Designing an antibody against the archaeal protein ACR

The target was ACR, a protein from Archaea, and the sequence used may represent just one of its domains.

Target sequence: MIRNKTSKKVLARNLKHCHSAWAKGLGCMFTFSMKHALIFHFKKQAYADLHMFFVFHPIDVLWLDGKKRVVDLEKKLLPFTYRSARCKSKFVLEFEPGTIQKTRTKLGDLIYFANNA

The binder was an antibody Fv, made of a heavy and a light variable domain.

Starting design: VH: QVQLQESGPGLVKPSETLSLTCTVSGGSVISFGNSNGWIRQPPGKGLEWIGSIRSFGRIYYNPSLKSRVTISVDTSKNQFSLKMNSMTAADTAVYYCAREDSHIPLGGIFVFPRAFSYWGQGTLVTVSS VL: QSALTQPPSVSGAPGQRVAISCTGSSADDDNDNDFHWYQQLPRTAPKLLIYGDDERPSGVPDRFSGSQSGTSASLVITGLQPEDEADYFCQSYQGGTIVYVFGTGTKVTVL

Computed backbone of the complex, before any changes:
Amino acid sequence: MIRNKTSKKVLARNLKHCHSAWAKGLGCMFTFSMKHALIFHFKKQAYADLHMFFVFHPIDVLWLDGKKRVVDLEKKLLPFTYRSARCKSKFVLEFEPGTIQKTRTKLGDLIYFANNA
Amino acid sequence: QVQLQESGPGLVKPSETLSLTCTVSGGSVISFGNSNGWIRQPPGKGLEWIGSIRSFGRIYYNPSLKSRVTISVDTSKNQFSLKMNSMTAADTAVYYCAREDSHIPLGGIFVFPRAFSYWGQGTLVTVSS
Amino acid sequence: QSALTQPPSVSGAPGQRVAISCTGSSADDDNDNDFHWYQQLPRTAPKLLIYGDDERPSGVPDRFSGSQSGTSASLVITGLQPEDEADYFCQSYQGGTIVYVFGTGTKVTVL
Repeated sequence: MIRNKTSKKVLARNLKHCHSAWAKGLGCMFTFSMKHALIFHFKKQAYADLHMFFVFHPIDVLWLDGKKRVVDLEKKLLPFTYRSARCKSKFVLEFEPGTIQKTRTKLGDLIYFANNA
Repeated sequence: QVQLQESGPGLVKPSETLSLTCTVSGGSVISFGNSNGWIRQPPGKGLEWIGSIRSFGRIYYNPSLKSRVTISVDTSKNQFSLKMNSMTAADTAVYYCAREDSHIPLGGIFVFPRAFSYWGQGTLVTVSS
Repeated sequence: QSALTQPPSVSGAPGQRVAISCTGSSADDDNDNDFHWYQQLPRTAPKLLIYGDDERPSGVPDRFSGSQSGTSASLVITGLQPEDEADYFCQSYQGGTIVYVFGTGTKVTVL
């Protein structure tokens, strides 16, 4: 379960952790809907650019620092687009579209998730 | 192994437009997870980033040069190019093309080190009447 | 817009340790930006020497190391060798404006 601790809202109930380069490489590619939220883990803070090639649905995105604070976000990132990272992040979270608006998630919000869920 | 080679005129008259081309071999000029750029070095001086084109065609420019610089790509020739208008003597420099690749070579996330791993040999451009 | 500041030159005898500083120009830069280092031998293109503050590309000797703190970084060469005589440039990346900024350069002379 992923929660926004600042807004006290649930962002997603089902999630998948992506640690390996292969898992990060696949992402949402060749999908038509989100079955679960994705959490991408980086060993060191990094500029994580996203692309939506071969992703056939929009997504909502959060970039988090090492303390799980929102440092960047994108609502409804569209198929076949590219989004450059503006900040270094330790985690990148992907959700079904509309999640950020529904939960009123904003920059600086603190996010909770278990590392071994 | 990716190799980069600059080509273009070595002499440009003041107020004219510089046009340089970088030919990429051993890889694609635009593919998943690459970023190609132009950097210049006046004789005996430091390096100045001019601009870069990233995967899927997104272009970024040095703000101090943006008003007179255009970067473009020709995928059919596997090249990317620099045009710089209104050249002056202060623009005399060695011009390099350079490239960085993502540490994650496939998929939905690219992690660029924001550092240039591949460089061309450079080409001297002199602005003189 | 503003170059990173480096000393114009440093020198050392073979086997000695030299350090090259690199300092950002903005007092209000609150991001932890990575600093990268390039070696430029005479009449050659720059070569990436250190990236991500302390990572070495394949083929770079372990006598080269980097460190950083806030808006400054340092390149350290231990066991200085004659072939290390070159120009060294630091570089940072300003993600908010997507700008690559190079340092003023440092000439290393081996005595």

The site centred on the target's strand from Ala46 to His51, with neighbouring strands and loops carrying Phe40, Phe42, Tyr82 and Lys88. Heavy CDR-H3 lay along that strand, with CDR-H2 and the light chain alongside. Numbering is sequential in each chain. Binder residues are marked heavy or light, and unmarked residues belong to the target.

All structures were computed, as was every judgement that binding rose, fell or held steady; nothing was measured. Each candidate was compared with the parent, the best design up to that point.

1. Heavy G108K and P113N, both in CDR-H3, gave a candidate expected to be a stronger binder, and it became the parent. Glycine at heavy 108 had offered only backbone hydrogen bonds, to Gly25 and His51. Lysine kept bonds to both, lay against Cys28, Met29 and Val55, and formed a salt bridge with Glu94, a good match for a greasy stem with a charged tip. Neither residue at heavy 113 made a lasting contact, although this pair alone could not apportion the credit.

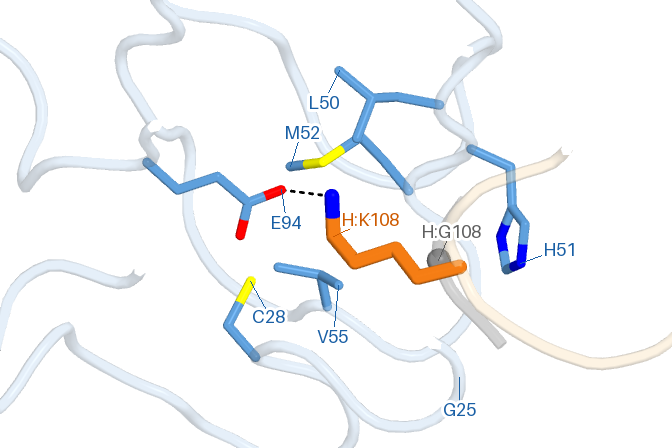
Heavy G108K near the target's Gly25, Cys28, His51, Val55 and Glu94, with the old side chain gray, the new one orange and target residues blue. Each close-up shows one of several predicted models, with close polar atoms joined by dashes; the description keeps to bonds found in a majority of the models.

2. With light Y93R and G95D in CDR-L3, a weaker binder was expected. The arginine still rested on Tyr47, as the tyrosine had, and added a hydrogen bond to the Ala85 backbone, while the aspartate only grazed Tyr47. Elsewhere, heavy Phe112 lost its backbone bond to Tyr47 and heavy Arg114 left that ring, suggesting that the pair unsettled the adjacent CDR-H3.

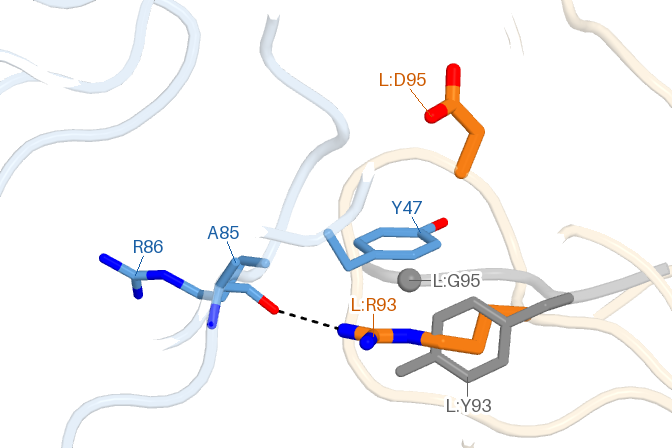
Light Y93R and G95D with the target's Tyr47, Ala85 and Arg86.

3. Heavy K108G restored the original glycine and was expected to be a weaker binder. The model could not place this candidate reliably, so its contacts were unknown. Because heavy Asn113 remained, the comparison isolated the lysine and supported the value of a side chain reaching Met29, Val55 and Glu94.

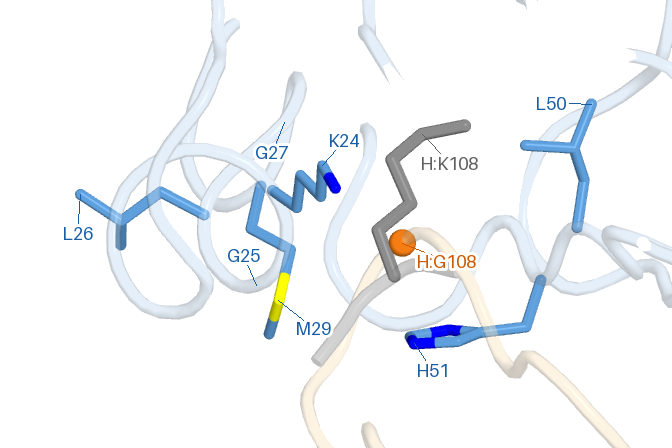
Heavy K108G with the target's Gly25, Met29, Leu50 and His51.

4. Combining heavy I109D with light D34Q left expected binding about the same, and the parent was kept. The isoleucine had filled a hydrophobic pocket of Phe40, Phe42, Ala48, Leu50 and Val92; the aspartate instead bonded to His51 through backbone contacts. The light-chain glutamine touched Tyr47 and Lys88 but gave up the salt bridge to the latter. The pose shifted, and heavy Phe110 moved onto Phe40, Phe42 and Ala48. That substitute filling may explain why losing the isoleucine was tolerated.

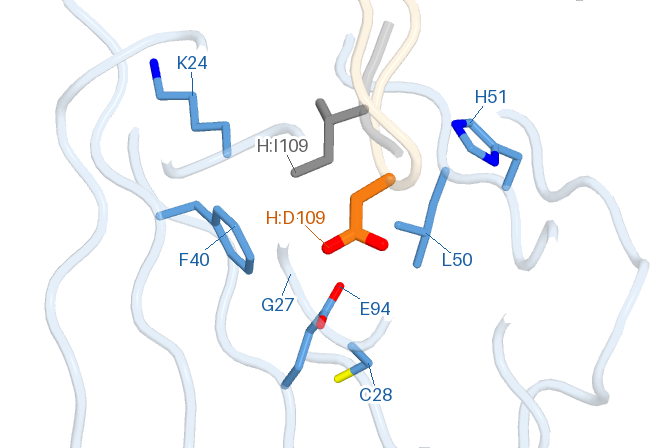
Heavy I109D with the target's Phe40, Leu50, His51 and Glu94.

5. Light N33G with E55Y was expected to make a weaker binder. Light 33, in CDR-L1, was peripheral before and after. In CDR-L2, however, the glutamate's salt bridge to Lys44 gave way to simple packing by tyrosine, and heavy Lys108 also lost touch with Val55. The missing charge pair was a plausible cause, though the glycine could have contributed.

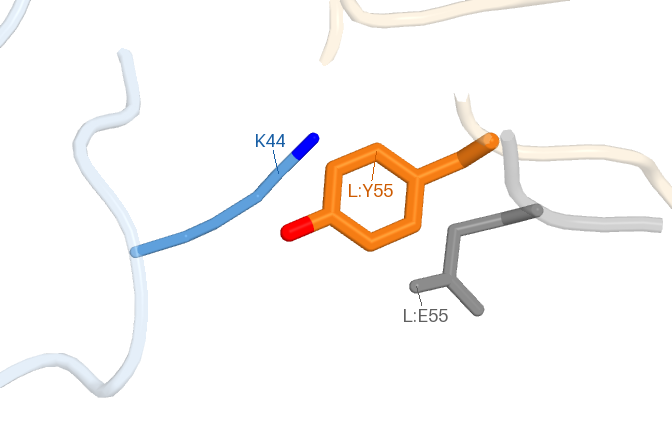
Light E55Y with the target's Lys44.

6. A stronger binder was expected from heavy I104E alone, which was carried forward. The isoleucine in CDR-H3 had only brushed Lys24, whereas glutamate formed a salt bridge with it. An underused hydrophobic group had apparently been exchanged for one that suited a charged edge of the site.

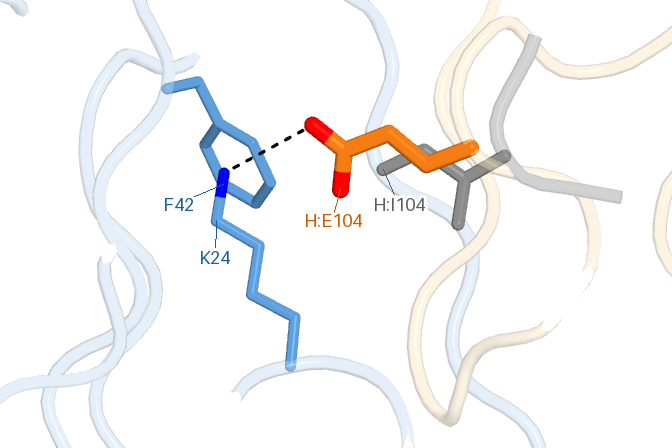
Heavy I104E with the target's Lys24 and Phe42.

7. Light G96S, in CDR-L3, was expected to be a stronger binder and became the next parent. Serine, like glycine, scarcely reached Arg86, so its own contacts did not explain the gain. Nearby, light Tyr93 gained a hydrogen bond to Ser84 and light Ile98 settled against the same residue. Serine is less flexible than glycine and may have steadied the loop.

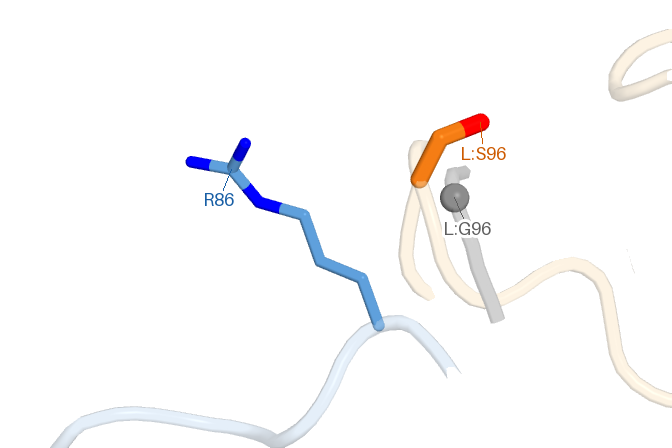
Light G96S with the target's Arg86.

8. Two tryptophans in CDR-H2, heavy R58W and Y60W, produced what was expected to be a weaker binder. The first lay on Tyr82, as arginine already had, and the second hardly reached Ser84. Heavy Arg114 and light Tyr93 both lost hydrogen bonds to Ser84. The larger rings seemed to disturb this polar patch while adding no packing partners.

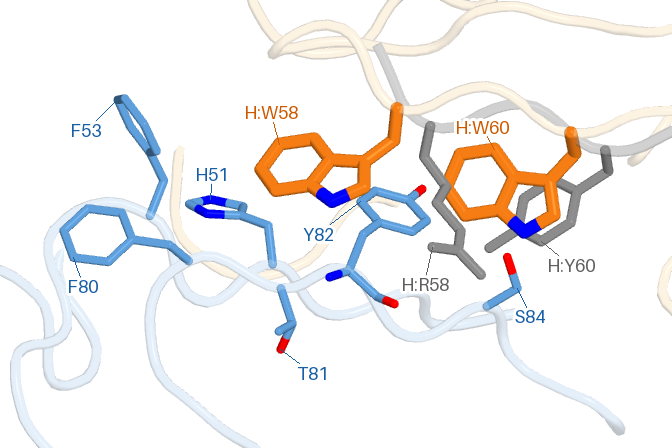
Heavy R58W and Y60W with the target's Phe53, Tyr82 and Ser84.

9. The candidate bearing heavy F56D and F112S was expected to be a much weaker binder. Phenylalanine at heavy 56 had covered His51 and Phe53; aspartate touched Tyr82 instead. Serine at heavy 112 kept the backbone bond to Tyr47 but lost the ring's packing on Asp49, and the salt bridge from heavy Arg54 to Asp49 also disappeared. Removing two rings probably undermined both sides of this contact area, though their shares could not be separated.

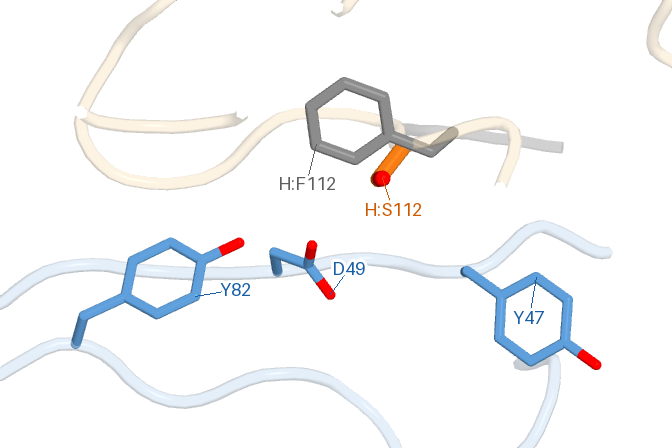
Heavy F112S with the target's Tyr47, Asp49 and Tyr82.

10. Heavy L106I together with K108N was expected to give a stronger binder, and both mutations were retained. Leucine had skimmed Ala21 and Gly25, whereas the β-branched isoleucine nestled against His19, Ser20, Phe40 and Phe42. Asparagine kept contact with Met29, His51 and Val55 and replaced the Glu94 salt bridge with a hydrogen bond, so a positive charge was evidently dispensable here. Heavy Glu104 lost its bridge to Lys24. The new hydrophobic packing was an attractive explanation, but neither mutation was tested alone.

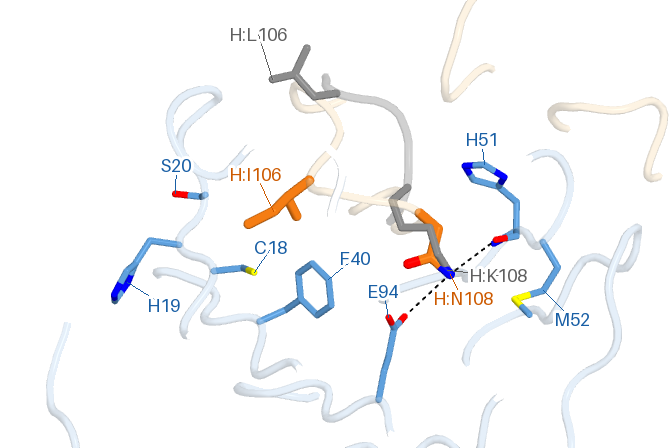
Heavy L106I and K108N with the target's His19, Ser20, Phe40, His51 and Glu94.

11. For heavy F110V, the expectation was a weaker binder. Valine preserved the backbone hydrogen bond with Asp49 but no longer reached His51 or Tyr82. This single change suggested that the aromatic side chain mattered in addition to the backbone pairing.

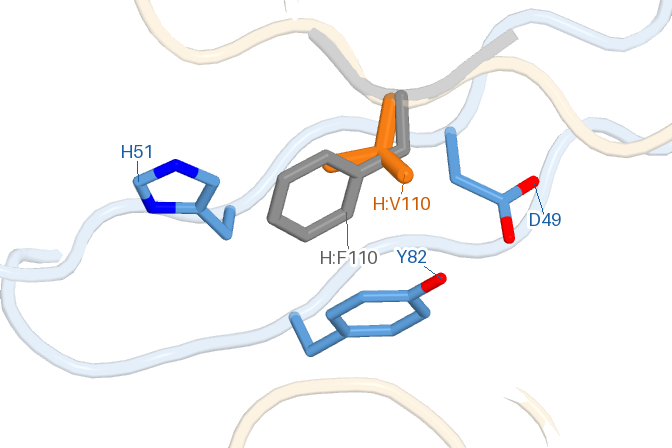
Heavy F110V with the target's Asp49, His51 and Tyr82.

12. Heavy E104T was expected to be a weaker binder. In this parent the glutamate lay against Trp22 and hydrogen-bonded to it, while the shorter threonine held no persistent contact. Glutamate's reach and hydrogen-bond acceptors seemed useful whether its partner was Lys24 or Trp22.

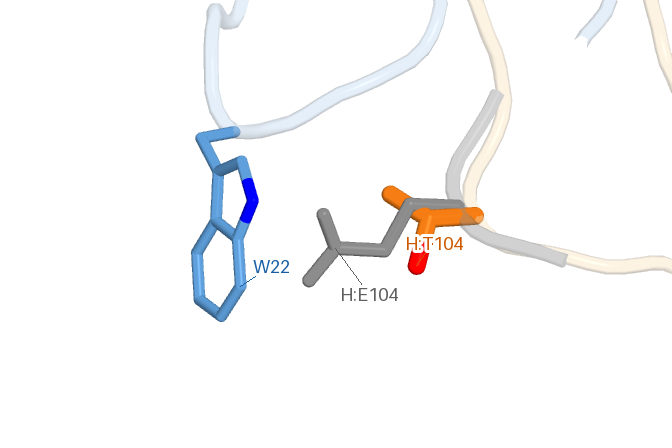
Heavy E104T with the target's Trp22.

13. Pairing heavy F110V with light G95P gave a candidate expected to be a far weaker binder. Valine again lost His51 and Tyr82. Proline made fuller contact than glycine, touching Tyr47 and Arg86, but light Ile98 left Ser84 and heavy Asn108 left Met29. Since valine alone had cost less, proline appeared to add a penalty, perhaps by restricting the CDR-L3 backbone.

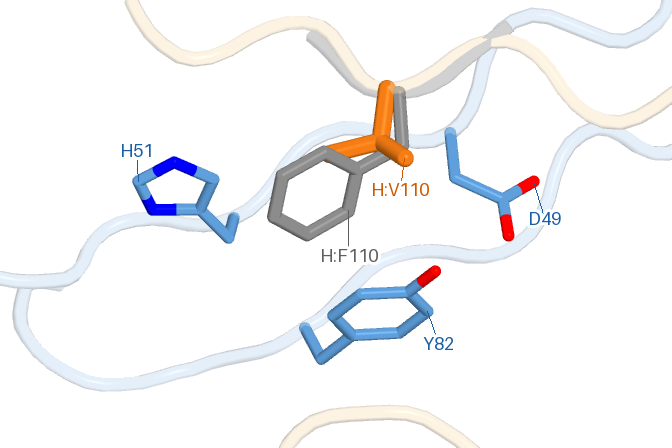
Heavy F110V with the target's Asp49, His51 and Tyr82.

14. A much weaker binder was expected from heavy V111L with light Y100L. The heavy-chain leucine added Ala46 and Ala48 to valine's contact with Phe42, while light 100 had no lasting target contact in either form. In CDR-H2, contacts with His51, Tyr82 and Ser84 were lost or rearranged. Crowding at heavy 111 or lost internal support from the tyrosine might have been responsible; the direct contacts did not explain the drop.

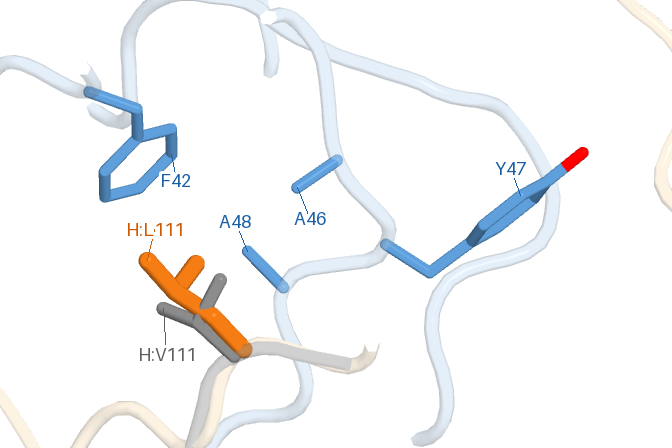
Heavy V111L with the target's Phe42, Ala46, Tyr47 and Ala48.

15. Heavy I109V and F112W were together expected to yield a weaker binder. Valine stayed in the hydrophobic pocket but fell short of Val92. Tryptophan kept phenylalanine's contacts and added a hydrogen bond to Asp49, while heavy Arg54 lost its bonds to Asp49 and Ser84. Either an underfilled pocket or competition for Asp49 could have accounted for the result.

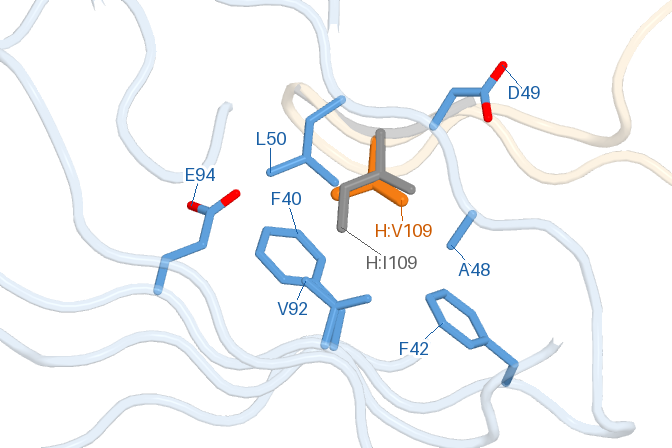
Heavy I109V with the target's Phe40, Phe42, Ala48, Leu50 and Val92.

16. Heavy E104I with F110N was expected to be a weaker binder. Isoleucine abandoned Trp22, and asparagine kept only the backbone bond to Asp49, without the packing on His51 and Tyr82. Both losses echoed the single mutations at these positions in candidates 11 and 12.

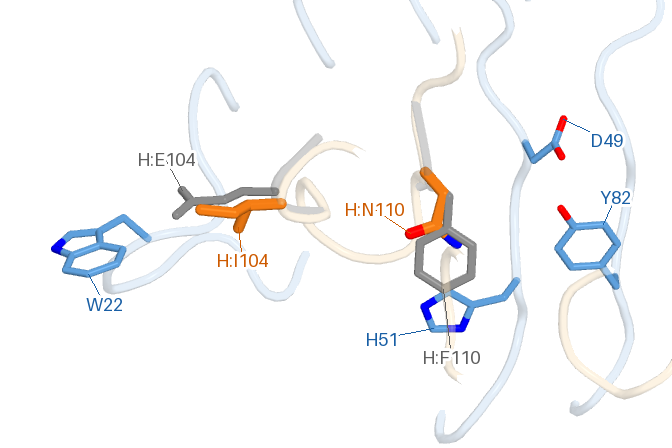
Heavy E104I and F110N with the target's Trp22, Asp49, His51 and Tyr82.

17. With heavy Y60W and light G95R, the expectation was a far weaker binder. The tryptophan again barely reached Ser84. Arginine packed against Arg86 and Cys87, bringing like charges close, and light Ile98 lost Ser84. Repulsion may have contributed, but aspartate and proline at light 95 had also appeared in poorer candidates, which hinted that the loop needed glycine's freedom.

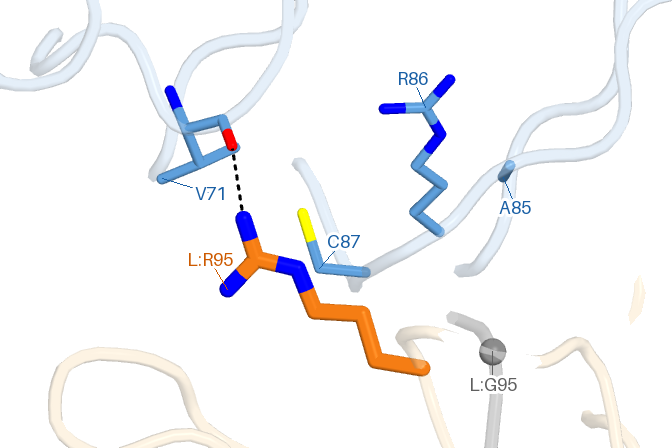
Light G95R with the target's Ala85, Arg86 and Cys87.

The best design overall was candidate 10, carrying heavy I104E, L106I, G108N and P113N and light G96S. It was expected to be a far stronger binder than the starting design, and its interface was predicted with confidence.

Final design: VH: QVQLQESGPGLVKPSETLSLTCTVSGGSVISFGNSNGWIRQPPGKGLEWIGSIRSFGRIYYNPSLKSRVTISVDTSKNQFSLKMNSMTAADTAVYYCAREDSHEPIGNIFVFNRAFSYWGQGTLVTVSS VL: QSALTQPPSVSGAPGQRVAISCTGSSADDDNDNDFHWYQQLPRTAPKLLIYGDDERPSGVPDRFSGSQSGTSASLVITGLQPEDEADYFCQSYQGSTIVYVFGTGTKVTVL

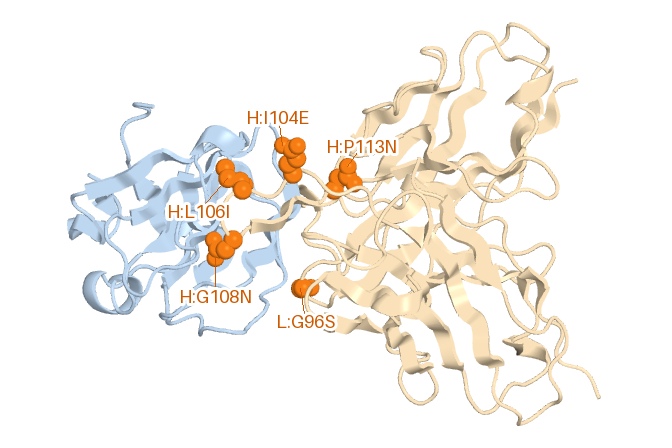
The whole final complex, with the target pale blue, the binder pale orange and side chains that differ from the start as orange spheres.

For this target, the predictions favored a CDR-H3 paired through its backbone with Tyr47, Asp49 and His51, with hydrophobic side chains covering Phe40 and Phe42. Isoleucines at heavy 106 and 109 and valine at heavy 111 supplied that cover. Heavy 110 called for an aromatic ring against His51 and Tyr82, heavy 108 for a polar side chain reaching Glu94, and heavy 104 for glutamate. Phenylalanines at heavy 56 and 112, heavy Arg54 opposite Asp49, light-chain acids facing Lys44 and Lys88, and serine at light 96 completed the favored pattern.

The predictions argued against shrinking heavy 108 to glycine, removing the ring at heavy 110 or shortening heavy 104. On evidence from paired mutations, they also discouraged stripping the other phenylalanines, adding tryptophans to CDR-H2, and replacing light Gly95, Glu55 or Tyr100.